User: The target is an ArsR family transcriptional regulator from Acetobacteraceae.

Target sequence: MTDAPSPFTPAERELIRREFGRRFGQDPLLADGIFLRLWRAGPRAGQPKIPKAMEGLIARGLVAVSAEPPSILGTRAHFTPAGIEALRALLRDRRAMDPERHGHLRRELGLDPPDEDGAA

Starting minibinder: SFDEYIDKVYDGVFDKAVAGKLSRKQIKNKIKAYKKYYKSLKDKEQRKLVKELIKYLKELAKLVQ

Structure prediction before any mutation:
Amino acid sequence: MTDAPSPFTPAERELIRREFGRRFGQDPLLADGIFLRLWRAGPRAGQPKIPKAMEGLIARGLVAVSAEPPSILGTRAHFTPAGIEALRALLRDRRAMDPERHGHLRRELGLDPPDEDGAA
Amino acid sequence: SFDEYIDKVYDGVFDKAVAGKLSRKQIKNKIKAYKKYYKSLKDKEQRKLVKELIKYLKELAKLVQ
């Protein structure tokens, strides 16, 4: 391939954009991971629902599902150290994600200074 | 199927709660409705699935206003 590869496919970037938008009125932290729902019925009941885009992240060692037993609400998947570095590489481009909706990711990664007016 | 129905209920309530479109009062009303529905069910597996949904709703209510 003649072009430099992106660390994430378009589907993987959309997953990140969706999972780290506002949830329960708050901006989710990367450190808290991606919430995974569980199958609730059928032969896979109790197993995490792995989004298709996340399968690729897991296969490349960028994301890992928590080894802890699930709670009644679900479980979590976390970016590995390699996954965090891939996110830093992605987010160095200020146009990679909407700063109004996802600017908290750059701040958590240390790419931008802390938000002094966080309440406003 | 009933399995699909149950999964859709979980996804629907979660999606609304995450988006701030489901209040604690609305969840309490859903719990009451599913308790009544539970009493109407004869199938043992369906009763179990609805009972678990009620437990889930109680925990979900703790995350909303």

Advisor: All structures and outcomes here come from computational prediction, with no laboratory measurement behind them.

User: What does Tyr56Ile do to the binder?

Advisor: Predicted affinity decreases sharply. Tyr56, on the binder's third helix, rests against target Arg40 and Leu73, and the smaller isoleucine may fail to span them. The mutant cannot be placed reliably on the target, so the starting design remains the running best.

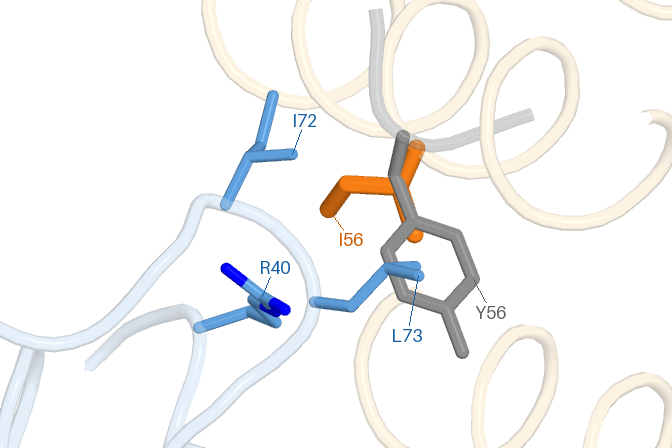
Tyr56Ile, with the old side chain in gray, the new one in orange and target Arg40, Ile72 and Leu73 in blue. In every panel, a dashed line is a polar contact in that particular model; the description keeps to bonds found in a majority of the models.

User: What about Asp7Asn/Tyr56Asn?

Advisor: The calculation strongly disfavors it. Asp7, on the binder's first helix, hydrogen bonds to the backbone of target Arg40, but the mutant has no dependable binding geometry to compare. Losing the Tyr56 ring is a plausible cause, though two things change at once.

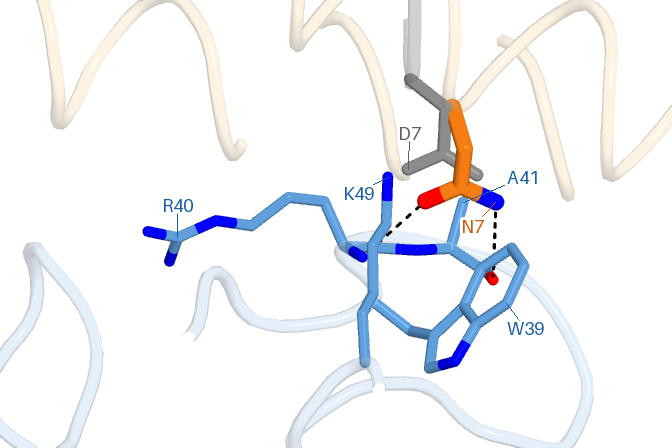
Asp7Asn beside target Trp39, Arg40, Ala41 and Lys49.

User: And Gly12Asp?

Advisor: This mutant is expected to be a stronger binder and becomes the running best. Neither residue makes a lasting target contact, so contacts do not explain the gain. Replacing a flexible glycine may steady the first helix.

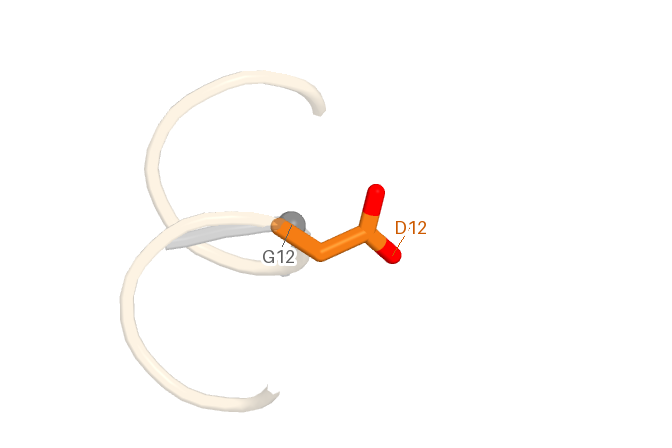
Gly12Asp, with no target residue near enough to draw.

User: With Asp12 in place, how does Asp15Lys fare?

Advisor: Predicted affinity drops steeply. Binder Asp15 forms a salt bridge with target Arg37, and lysine would put a positive charge beside another. Repulsion is a reasonable inference, although the mutant's position on the target is uncertain.

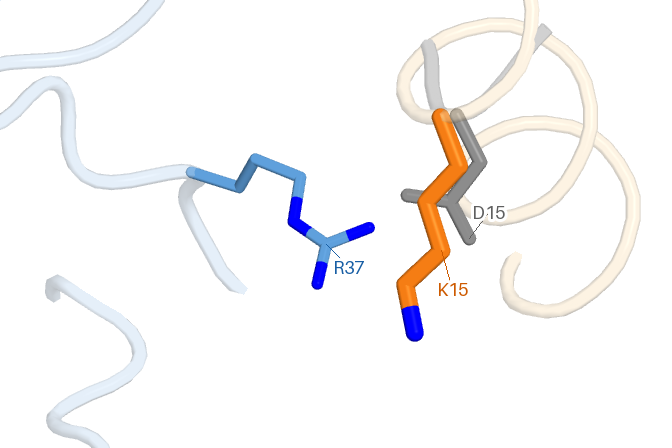
Asp15Lys laid onto the earlier design's pose, beside target Arg37.

User: What happens with Asp7Pro/Leu63Ala?

Advisor: A much weaker binder is expected. In the running best, Asp7 touches target Trp39, bonds to the Arg40 backbone and pairs with Lys49, while binder Leu63 lies against target Phe24 and Leu73. No reliable complex emerges for the mutant. Proline may distort the helix and alanine offers less hydrophobic surface, so either could contribute.

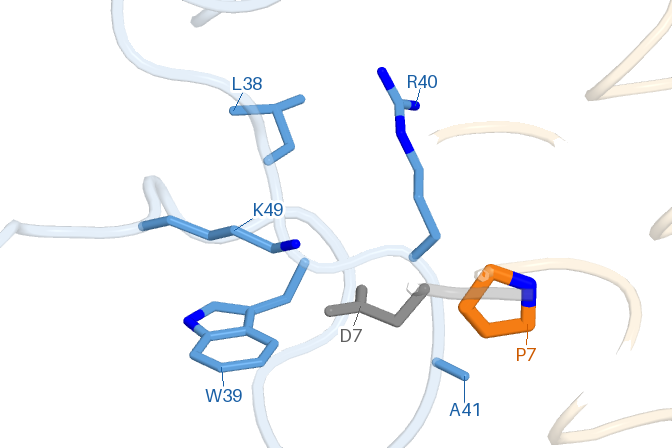
Asp7Pro with target Leu38, Trp39, Arg40, Ala41 and Lys49.

User: How about Asp7Tyr/Phe14Trp?

Advisor: Predicted affinity is about unchanged, and the running best stays. Trp14 covers target Phe24, Phe35 and Arg37 as Phe14 does, while Tyr7 trades polar bonds for packing against target Arg40 and Ala41. Binder Ala17 now reaches Phe24, but the binder loses its Asp11 bridge to Lys49, its Asp15 bridge to Arg37 and its Asp3 contact with Ala41. New packing may offset those losses.

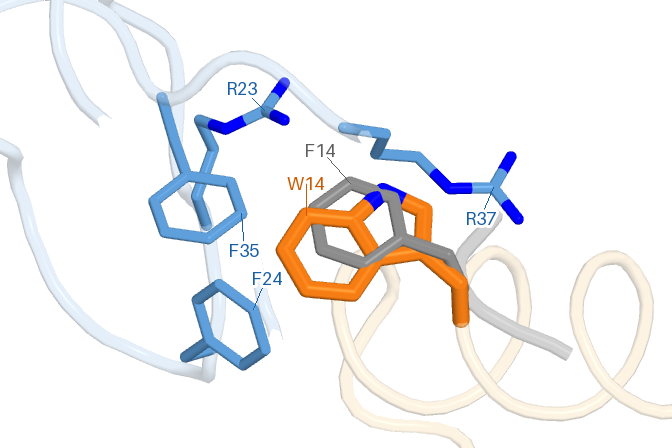
Phe14Trp among target Arg23, Phe24, Phe35 and Arg37.

User: What does Asp7Asn/Val18Glu give?

Advisor: It is favored by the calculation and becomes the running best. Glu18 keeps valine's packing against target Arg23 and Phe24 and the backbone hydrogen bond to Phe24, while adding salt bridges to Arg23 and Arg37. A long acidic side chain seems well suited to these arginines.

Asn7 gives up the bridge to target Lys49, still touches Trp39, and bonds to the backbones of both Arg40 and Ala41. Binder Asp3 and Ile6 also gain contacts with target Gly42 and Ala41, respectively. Neither replacement can take the credit alone.

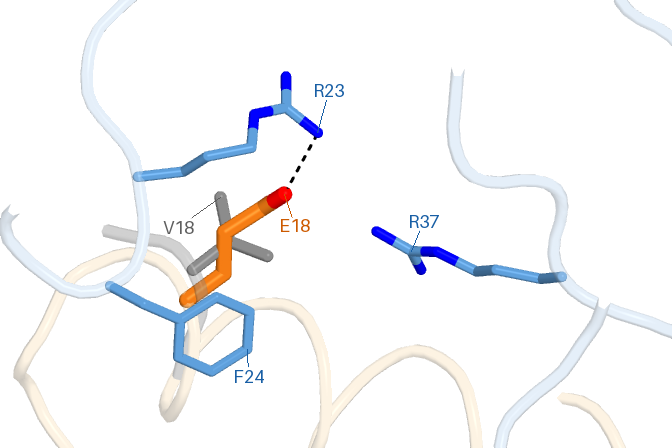
Val18Glu with target Arg23, Phe24 and Arg37.

User: Building on that, what about Asp11Tyr?

Advisor: Predicted affinity falls a long way. Binder Asp11 bridges target Arg37 and Lys49. Tyrosine keeps a backbone hydrogen bond to Arg37 and leans against it, but both salt bridges vanish, suggesting that packing cannot substitute for charge here.

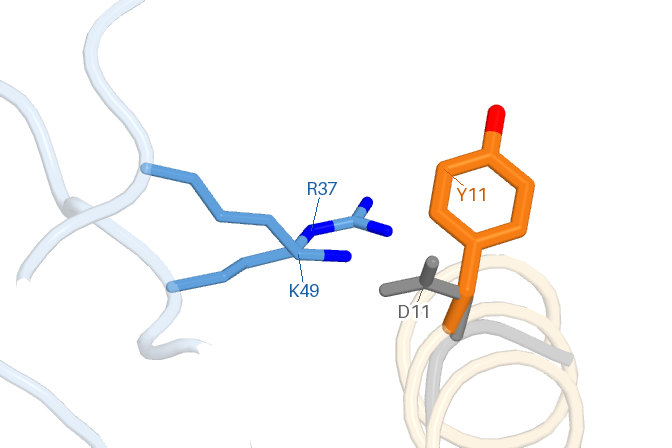
Asp11Tyr facing target Arg37 and Lys49.

User: And Asp3Trp/Glu18Phe?

Advisor: This pair is heavily disfavored by the calculation. Trp3 retains contact with target Ala41 and Gly42 and adds Pro43, but Phe18 holds none of glutamate's interactions with Arg23, Phe24 and Arg37. Binder Phe14 and Leu63 also leave target Phe24, and binder Glu59 leaves Leu73. That loosening may explain the result, though either replacement could be responsible.

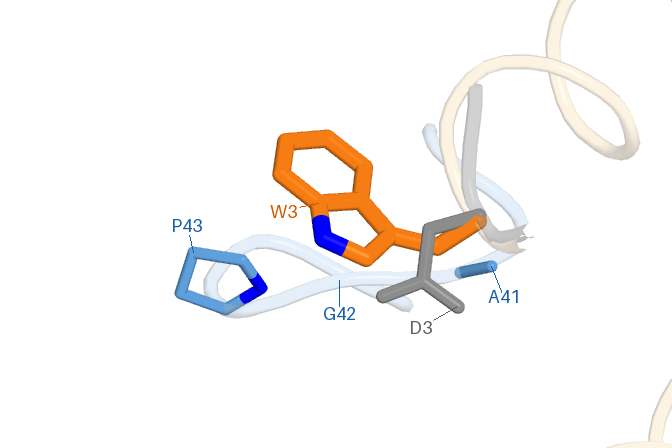
Asp3Trp near target Ala41, Gly42 and Pro43.

User: What is the effect of Glu59Ile?

Advisor: The mutant is expected to bind more weakly. Isoleucine meets target Ile72 and Leu73 just as glutamate does, yet binder Tyr56 loses Ile72 and binder Val64 loses target Phe24. The branched side chain may shift how the third helix sits.

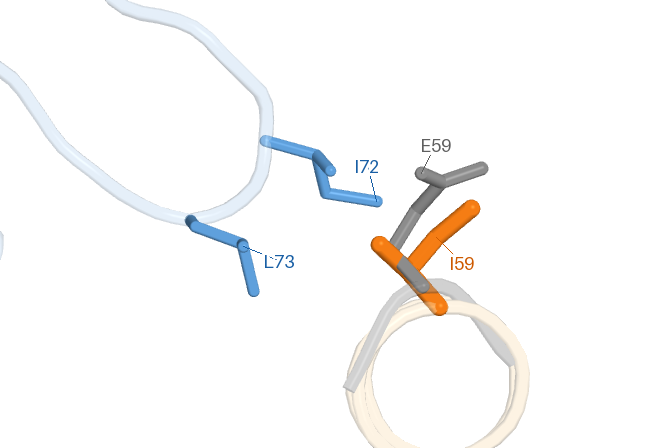
Glu59Ile beside target Ile72 and Leu73.

User: How does Asp15Tyr compare with the running best?

Advisor: Predicted affinity decreases. Tyr15 finds no stable partner, and target Arg37 loses its salt bridges to both binder positions 15 and 18. Together with the lysine mutant, this points to a preference for an acid at 15.

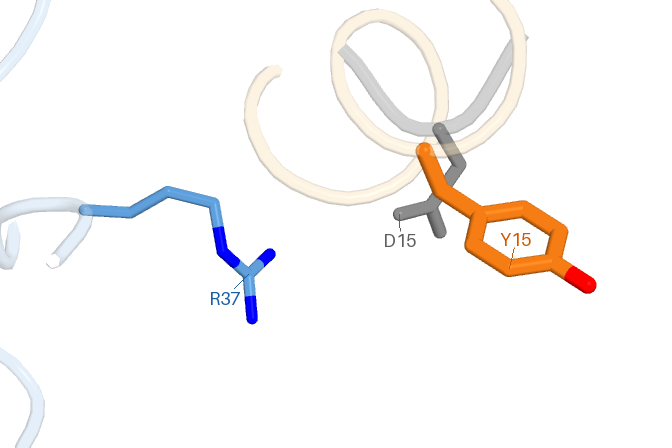
Asp15Tyr with target Arg37.

User: What about Tyr10Phe/Tyr56Ile?

Advisor: The calculation has no clear preference, so neither replacement is kept. Phe10 lies against target Arg40 as tyrosine does, while Ile56 keeps Ile72 and Leu73 but loses Arg40. Binder Glu52 gains a bridge to Arg40, Ala17 reaches target Phe24, and Phe14 exchanges Phe24 for Leu73. Binder Ile6 and Glu18 lose packing against Ala41 and Arg23, respectively.

Tyr56Ile alone is very costly in the starting design. The rearranged contacts may compensate here, but the background also differs, so Phe10 cannot be singled out.

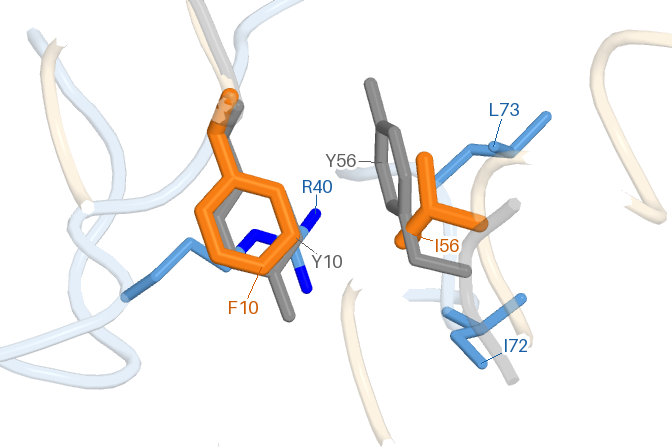
Tyr56Ile and Tyr10Phe with target Arg40, Ile72 and Leu73.

User: And Asp3Ile/Tyr56Val?

Advisor: It is expected to be a far weaker binder. Ile3 still touches target Ala41 and Gly42, whereas Val56 reaches only Ile72, giving up Arg40 and Leu73. Valine may be too short, but the replacement at position 3 could matter as well.

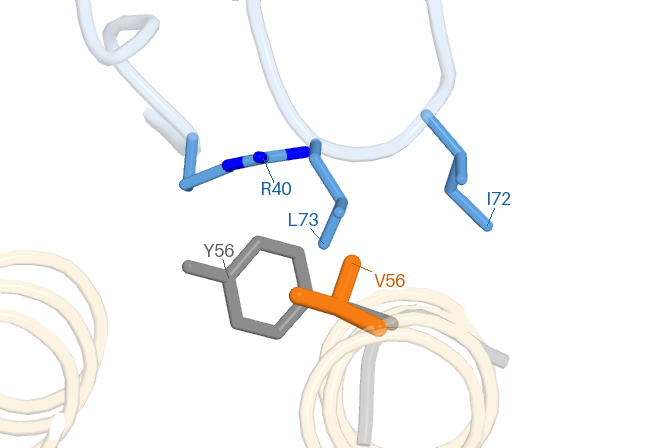
Tyr56Val with target Arg40, Ile72 and Leu73.

User: What comes of Asn7Tyr/Leu60Met?

Advisor: There is a large decrease in predicted affinity. Tyr7 rests against target Arg40 and Ala41 without asparagine's hydrogen bonds or Trp39 contact, and binder Asp3 and Ile6 detach from that loop. Met60 touches target Leu73 where leucine touches Phe24. Since Tyr7 is tolerated in an earlier pair, it cannot simply take the blame.

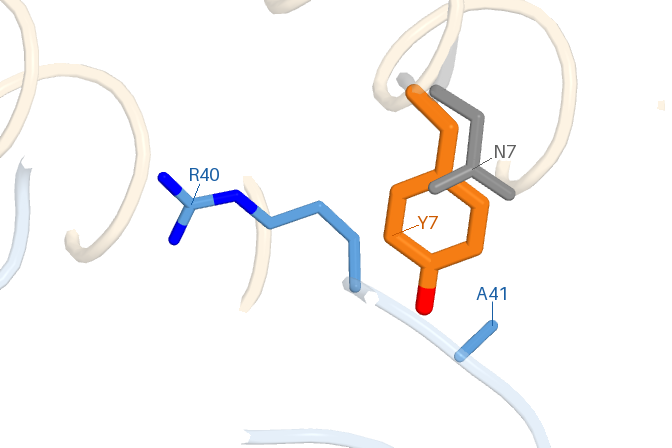
Asn7Tyr near target Arg40 and Ala41, with the old binder laid onto the new pose.

User: How does Tyr10Asp/Leu63Met do?

Advisor: The calculation disfavors it by a wide margin. Asp10 adds a salt bridge to target Arg40, and binder Ile6 and Lys55 pick up Arg40 and Ile72, respectively. However, Met63 loses target Phe24 and only grazes Leu73, binder Phe14 also loses Phe24, and Glu18 parts from target Arg23. The new contacts apparently cannot repay these losses.

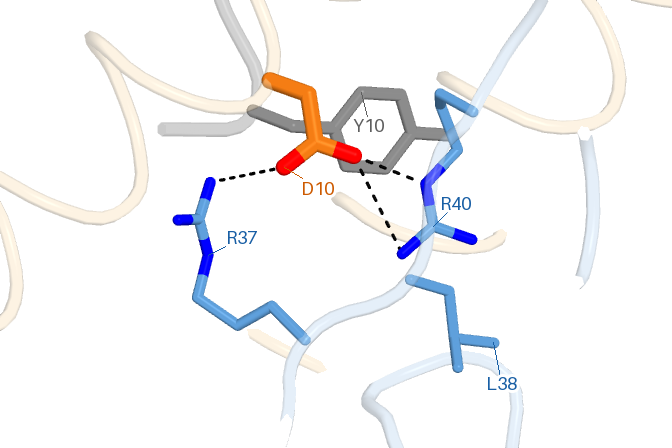
Tyr10Asp beside target Arg37, Leu38 and Arg40.

User: What about Asn7Glu?

Advisor: Predicted affinity holds roughly level, and Asn7 stays. Glutamate preserves the hydrogen bonds to the target's Arg40 and Ala41 backbone and adds a bridge to Lys49. In exchange, binder Glu18 loses its bridge to Arg37, Asp3 loses Gly42 and Ile6 loses Ala41, so the effects may cancel.

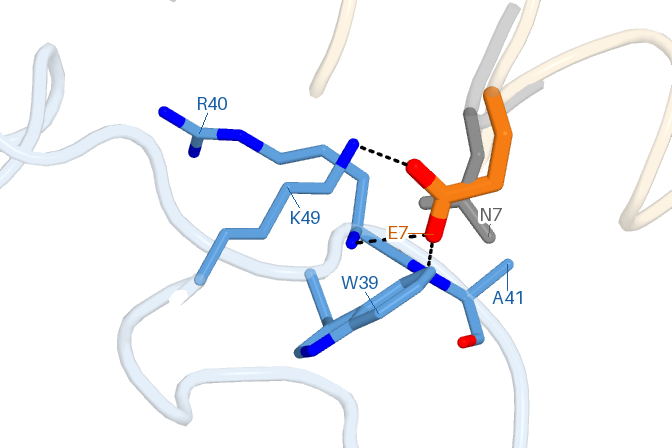
Asn7Glu with target Trp39, Arg40, Ala41 and Lys49.

User: What does Asp3Ile do by itself?

Advisor: Much weaker binding is predicted. Isoleucine keeps the contacts with target Ala41 and Gly42, but binder Ile6 loses Ala41 and Asn7 loses target Trp39. These modest shifts hardly explain so large a drop. The result also means that Asp3Ile/Tyr56Val says little about valine itself.

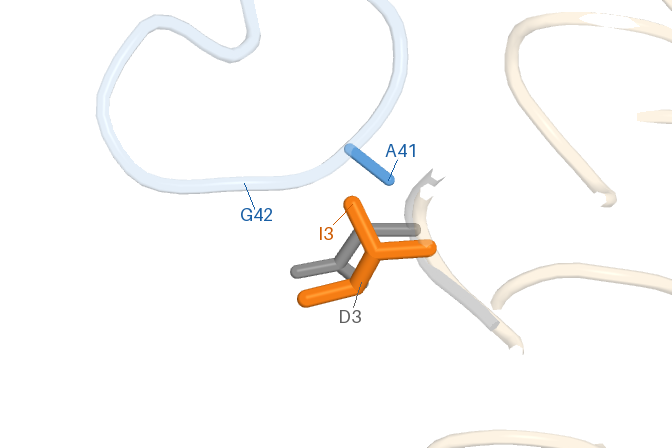
Asp3Ile next to target Ala41 and Gly42.

User: And Asp3Pro?

Advisor: It is expected to bind about as well as the running best, which keeps Asp3. Proline touches target Ala41 but not Gly42, so neither that second contact nor the charge looks essential. Aspartate and proline both suit the start of a helix, which may distinguish them from isoleucine.

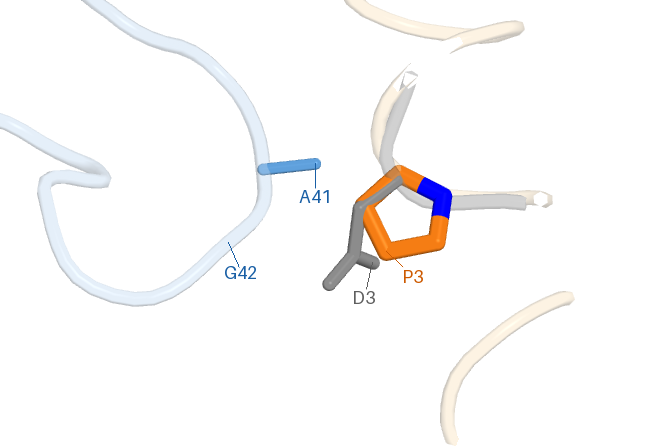
Asp3Pro next to target Ala41 and Gly42.

User: How about Asp15Glu?

Advisor: The calculation rates it about the same, so Asp15 remains. Glu15 maintains the salt bridge to target Arg37 and adds packing against it, while binder Glu18 loses its own bridge there. Either acid appears adequate at 15.

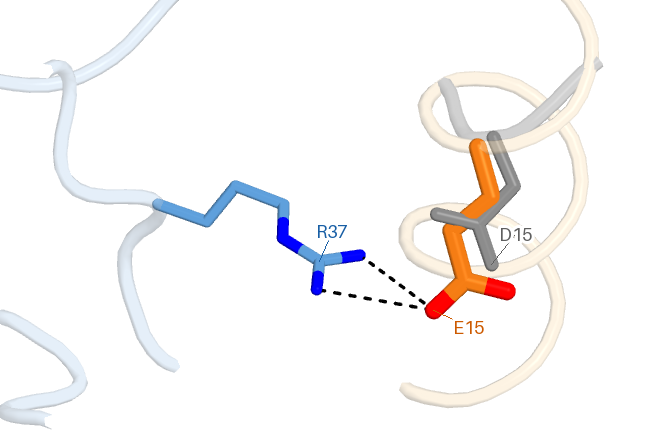
Asp15Glu facing target Arg37.

User: Which design comes out best overall?

Advisor: The one carrying Asp7Asn/Gly12Asp/Val18Glu. It is expected to be a much stronger binder than the start, and its interface is predicted with confidence.

Final sequence: SFDEYINKVYDDVFDKAEAGKLSRKQIKNKIKAYKKYYKSLKDKEQRKLVKELIKYLKELAKLVQ

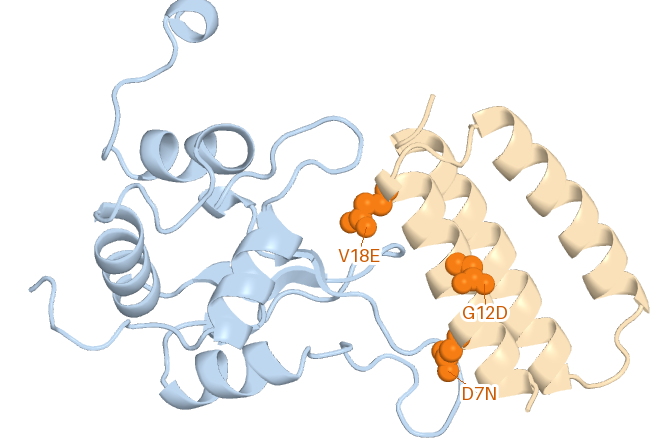
The whole final complex, with the target in pale blue, the binder in pale orange and side chains that differ from the start as orange spheres.

User: What does this target want from a binder?

Advisor: The predictions favor an acidic first helix facing the target's basic residues: Asp11 for Arg37 and Lys49, aspartate or glutamate at 15 for Arg37, and Glu18 for Arg23 and Arg37. Asparagine or glutamate at binder position 7 can bond to the backbone of target Arg40 and Ala41. Aspartate or proline suits position 3, and aspartate is preferred to glycine at 12 despite having no steady contact.

They also favor preserving the packing, with an aromatic ring at binder position 10 against target Arg40, and another at 14 against Phe24, Phe35 and Arg37. Binder Tyr56, Glu59, Leu60, Leu63 and Val64 together cover target Phe24, Ile72 and Leu73.

The calculation disfavors tyrosine at 11 or 15, lysine at 15, and isoleucine at 3 or 59. Shrinking Tyr56 is risky, though context matters. Proline at 7, aspartate at 10, phenylalanine at 18 and the replacements at 60 and 63 appear only in disfavored pairs, so they call for caution even though their individual costs are unknown.